# Designing a minibinder for an Acinetobacter LprI-domain protein

The target is the lysozyme inhibitor LprI N-terminal domain-containing protein from Acinetobacter.

Target sequence: MKRVILLCLVLLSSCYVSAESYIQSKKLVRNSLVTCLKDPENSKFSAAYNSCLLDASNDFLEKANIEFKQQYNNGNANTRDLLTKDRNIYTRAIKFCEIYQNLSYEGFTKEALCKLQIAKEYLSLLKNGNSALPNNWKIEDRVDKLFIGY

Starting binder: MKTREEIFDLLVKLLEIALDEPPGEPISEEAKEIGRELARSVFDREGLPEEEYEEFMERFDEIADNPERSAFDLLFFLAPLFHILFFGDDRR

Every structure and outcome here reflects a computer model's view of the interface, not a laboratory measurement.

## Binder helices 1 and 4

Problem: Is the binder improved by V to I at position 12 and D to E at position 90?

Solution: It appears so; predicted binding strengthens, and this candidate becomes the incumbent. I12 keeps valine's contacts with target V34 and L37 and also reaches K38. Position 90 holds no lasting contact either way, but neither mutation is tested alone.

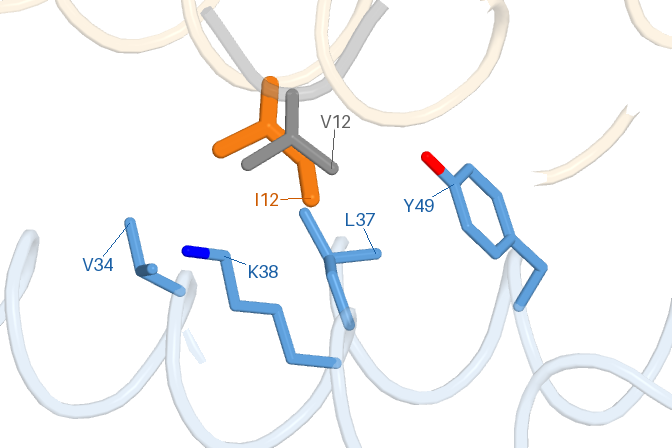
V to I at position 12 near target V34, L37 and K38, with the old side chain gray, the new orange and target residues blue. Only one of the repeated predictions is pictured each time, with dashes for its possible hydrogen bonds; the text goes by what most predictions agree on, which may be fewer bonds.

Problem: What are E to P at position 16 and F to M at position 76 likely to do to predicted binding?

Solution: Likely diminish it greatly. Binder positions 16 and 12 both lose target V34, while position 76 trades target L146 for L113 and C114. Proline may distort helix 1, though methionine could share the blame.

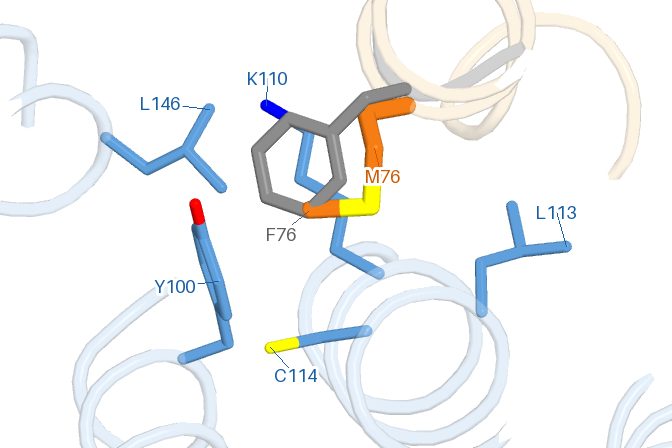
F to M at position 76, with target Y100, K110 and L113.

Problem: With F to S at position 72 and F to L at position 77, is predicted affinity likely to rise or fall?

Solution: Likely to fall steeply. Serine hydrogen-bonds to target Q117 but gives up the ring's packing against L116 and Q117, and leucine loses target Y150. New backbone hydrogen bonds to target K120 apparently cannot compensate.

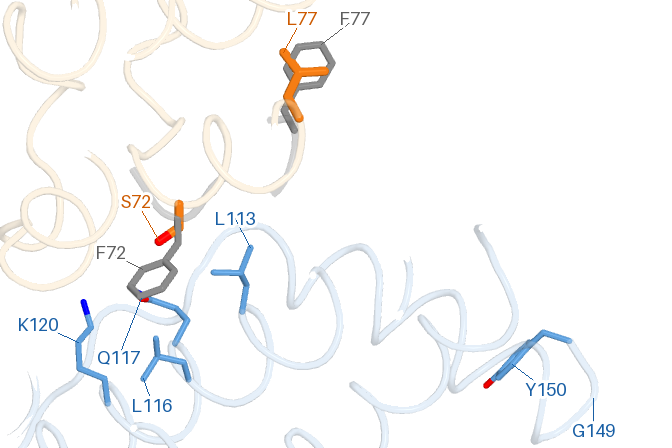
F to S at position 72 and F to L at position 77, with target L116, Q117 and Y150.

## Along binder helix 1

Problem: Does A to L at position 18 gain or lose modelled affinity against the incumbent?

Solution: It loses much of its predicted affinity. Alanine grazes target K120, whereas leucine finds no stable partner. Binder F8 also loses target Y49, and binder F72 loses target L116, suggesting that the added bulk disturbs the fit.

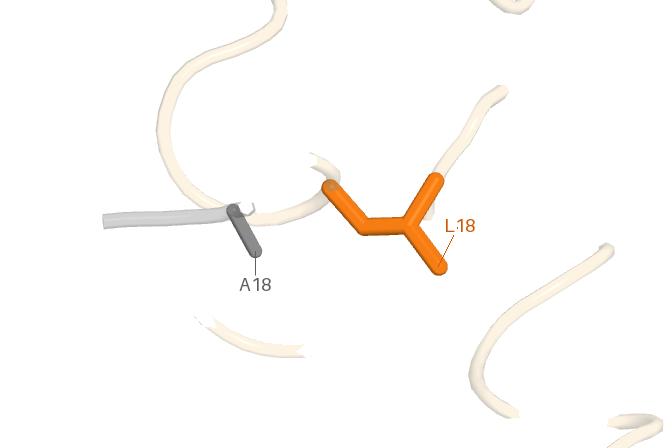
A to L at binder position 18.

Problem: Would L to R at position 15 be a step backward?

Solution: Yes, predicted binding is far worse. Leucine rests against target L53, and with arginine the binder cannot be placed reliably. A charge probably suits this nonpolar patch poorly.

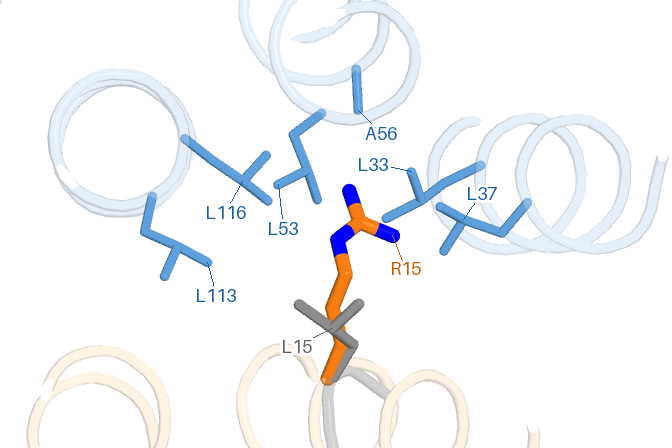
L to R at position 15, overlaid on the incumbent's pose near target L33, L37 and L53.

Problem: Is the binder improved by D to N at position 9 and L to F at position 75?

Solution: It appears not; modelled binding worsens sharply. In the incumbent, D9 brushes target K38 and L75 sits against target L113. The candidate has no trustworthy pose, so crowding by the larger ring is only a guess.

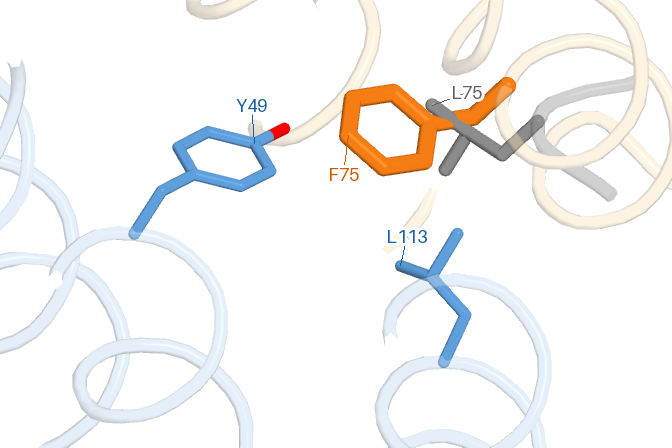
L to F at position 75, with target Y49 and L113.

Problem: What are L to K at position 19 and E to M at position 21 likely to do?

Solution: They are predicted to weaken binding severely. Binder L19 nestles among target R30, F60, L116 and K120, a site probably hostile to another positive charge. The candidate docks differently, its lysine pairing with target E98 close to the like-charged K95. Position 21 loses a faint contact with target K120.

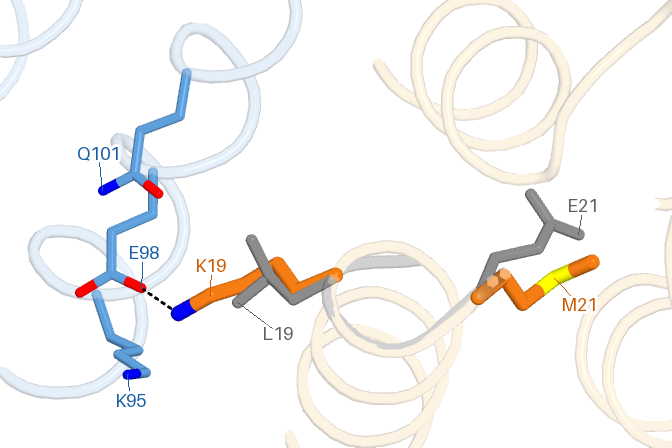
L to K at position 19 and E to M at position 21, with the old binder overlaid on the new pose near target K95 and E98.

Problem: Is D to S at position 20 likely to gain or lose predicted affinity?

Solution: Likely to lose a great deal. Aspartate forms a salt bridge with target R30. Serine hydrogen-bonds to that arginine and, through the backbone, to target K26, so the missing negative charge seems to matter.

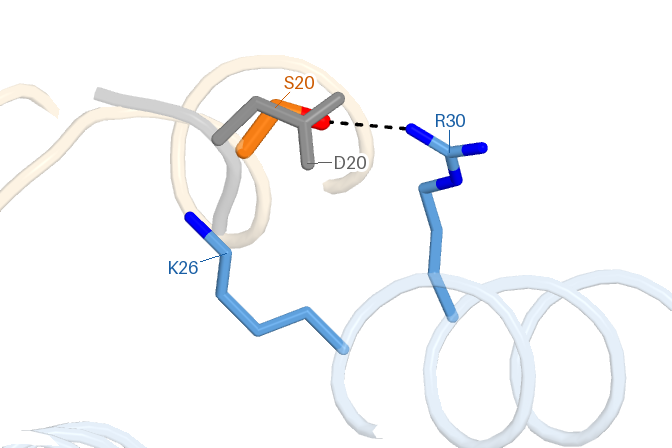
D to S at position 20, with target K26 and R30.

Problem: How does a candidate with E to D at position 16 and R to M at position 69 compare with the incumbent?

Solution: It loses predicted affinity. The shorter D16 forms a salt bridge with target R30 but gives up packing against R30 and V34. M69 touches target K145 without arginine's hydrogen bond to its backbone. Either loss could be responsible.

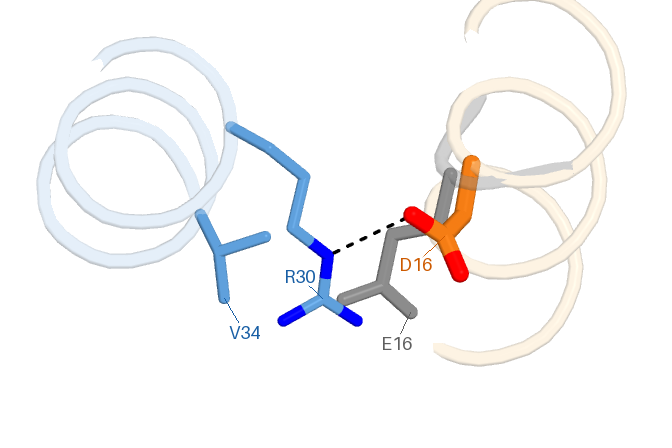
E to D at position 16, with target R30 and V34.

Problem: Would R to V at position 4 and I to D at position 12 set the binder back?

Solution: Yes, computed binding drops heavily, and no dependable pose emerges. The mutations remove an arginine that hydrogen-bonds to the backbone of target S43 and put a charge where isoleucine meets target V34 and L37. Both plausibly hurt.

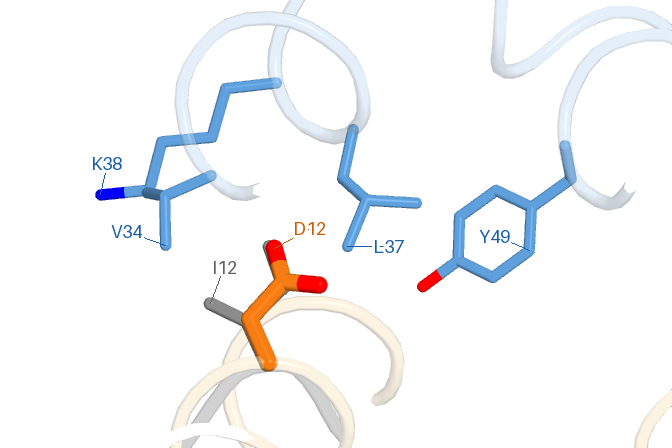
I to D at position 12, overlaid on the incumbent's pose near target V34, L37 and K38.

Problem: Is the binder improved by F to Y at position 8?

Solution: It appears so; predicted binding improves, and Y8 joins the incumbent. The ring keeps target Y49 and now also lies against L37 and S43. A new hydrogen bond to the backbone of target L37, presumably from the hydroxyl, may anchor it.

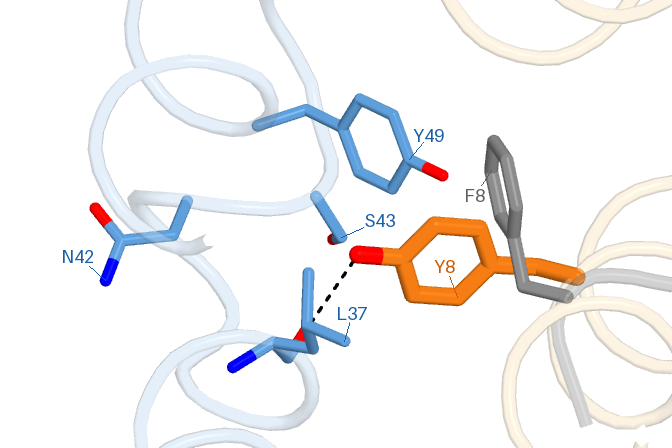
F to Y at position 8, with target L37, S43 and Y49.

## Binder helix 4 and the neighbouring helix 1 contacts

Problem: What are D to Y at position 20 and F to H at position 72 likely to do to modelled binding?

Solution: Likely reduce it drastically, leaving the binder's placement uncertain. Tyrosine cannot reproduce the salt bridge to target R30, and histidine is more polar than the ring lying against target L113, L116 and Q117. Their effects cannot be separated here.

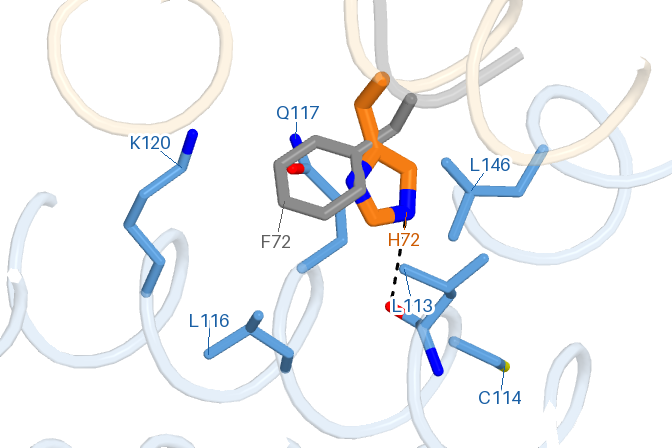
F to H at position 72, with target L113, L116 and Q117.

Problem: Are E to L at position 16 and L to K at position 19 likely to raise or reduce predicted affinity?

Solution: They are expected to reduce it greatly, with no convincing pose. In the incumbent, E16 leans on target R30 and V34, and L19 on target R30, F60 and L116. Lysine again looks ill-suited, although it never appears alone.

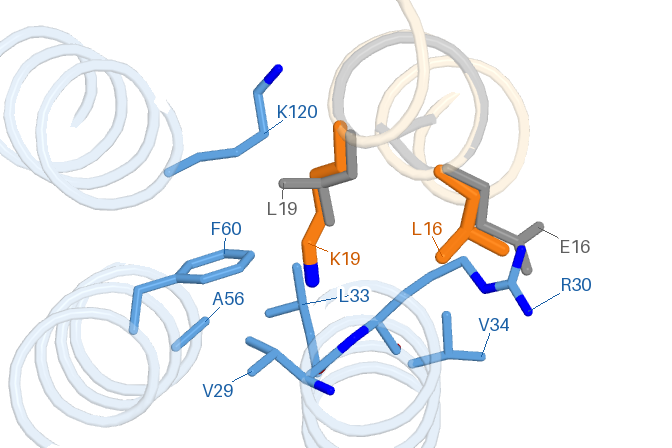
E to L at position 16 and L to K at position 19, overlaid on the incumbent's pose near target R30, V34 and F60.

Problem: Do D to Q at position 73 and F to I at position 76 gain or lose computed affinity against the incumbent?

Solution: They gain predicted affinity, and both are carried forward. Where aspartate only skims target L146, glutamine hydrogen-bonds to the backbone of target K145 and touches I148. Isoleucine keeps target Y100 and K110 and adds L113, C114 and I148, perhaps because its branched shape fits more snugly. Binder A18, L19 and E21 also gain backbone hydrogen bonds to target K120.

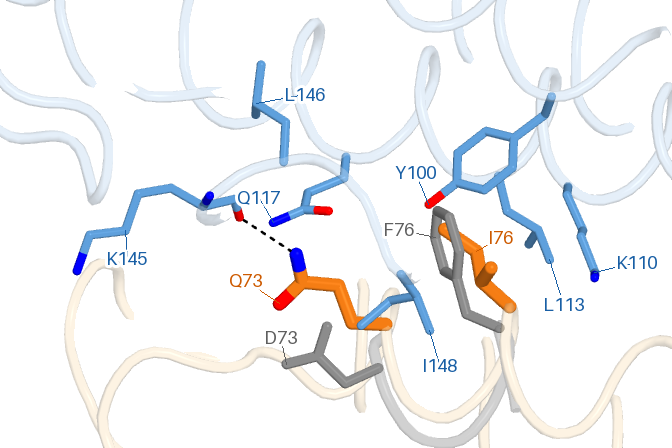
D to Q at position 73 and F to I at position 76, with target Y100, L113, K145 and I148.

Problem: Would I to A at position 12 and Q to R at position 73 be a step backward?

Solution: Yes, a large one for predicted binding. Alanine seems too short to reach target V34, L37 and K38. Arginine abandons target K145 and I148 for a glancing contact with Q117, and the binder also loses packing against target Y100 and Y150.

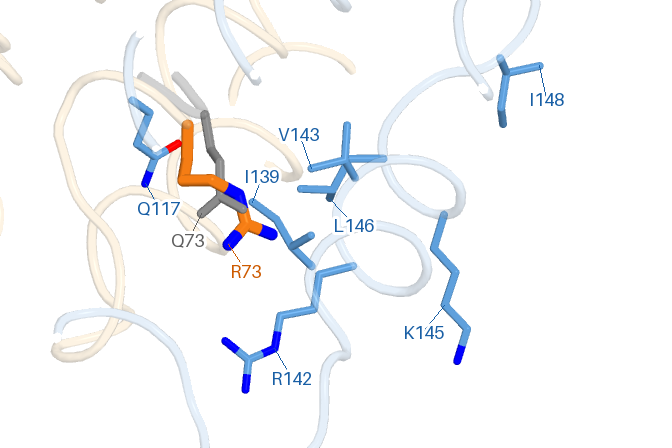
Q to R at position 73, with target Q117, K145 and I148.

Problem: Is the binder improved by R to Y at position 45 and Q to D at position 73?

Solution: It appears not; predicted binding is about the same, and the incumbent stays. Position 45 has no lasting target contact in either form. Aspartate exchanges target K145 and I148 for a salt bridge with R142, possibly an even trade, which suggests glutamine is not essential.

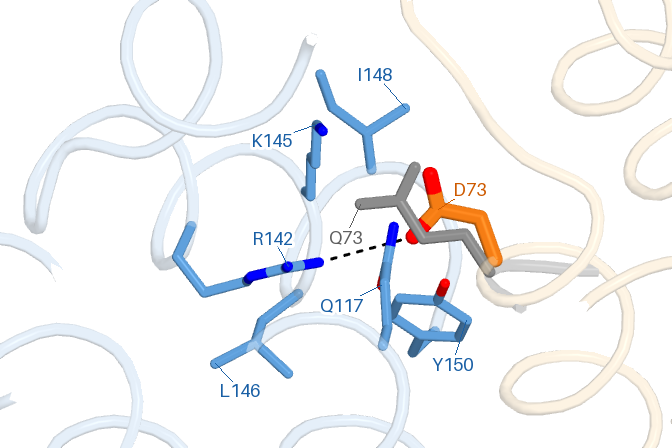
Q to D at position 73, with target R142, K145 and I148.

Problem: What are F to H at position 72 and E to L at position 90 likely to do to predicted binding?

Solution: Likely diminish it sharply. Histidine retains target L116 and Q117 and hydrogen-bonds to the backbone of L113. The incumbent's E90 by now hydrogen-bonds with target S46 and Y105, and leucine loses both. Helix 1 also slips off target L53 and F60. Either mutation could be the cause.

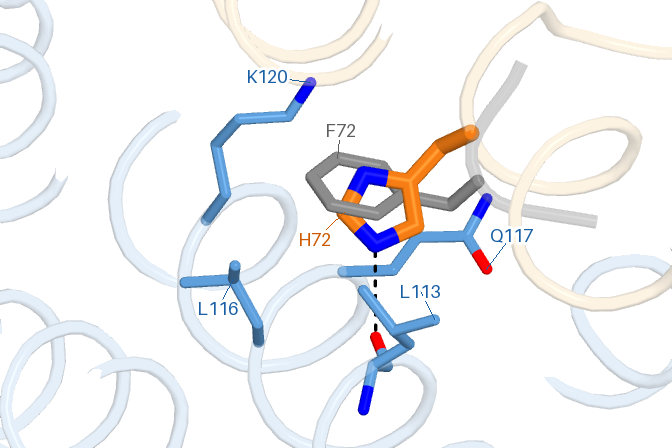
F to H at position 72, with target L113, L116, Q117 and K120.

## The whole interface

The best design carries Y8, I12, Q73, I76 and E90, and is predicted to bind far better than the starting binder.

Final sequence: MKTREEIYDLLIKLLEIALDEPPGEPISEEAKEIGRELARSVFDREGLPEEEYEEFMERFDEIADNPERSAFQLLIFLAPLFHILFFGDERR

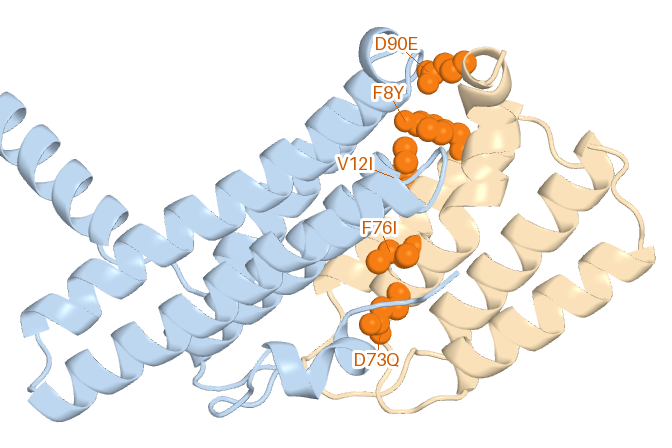
The final complex, with the target pale blue, the binder pale orange and side chains that differ from the start as orange spheres.

On binder helix 1, the predictions favor a largely nonpolar face with polar anchors. That means tyrosine at 8 for target L37 and Y49, isoleucine at 12 for target V34 and L37, and leucines at 15 and 19 for target L53 and F60. Glutamate at 16 and a negative charge at 20 suit target R30.

On helix 4, they favor phenylalanines at 72 and 77 for target L116 and Y150, aliphatic side chains at 75 and 76 around target L113, and glutamate at 90 near target S46. Position 73 seems to accept glutamine or aspartate. These preferences rest on paired mutations, so each is tentative.

The predictions disfavor arginine at binder position 15, leucine's bulk at 18 and losing the charge at 20. With less certainty, they also argue against charges at 12 or 19, alanine at 12, proline at 16 and polar replacements at 72.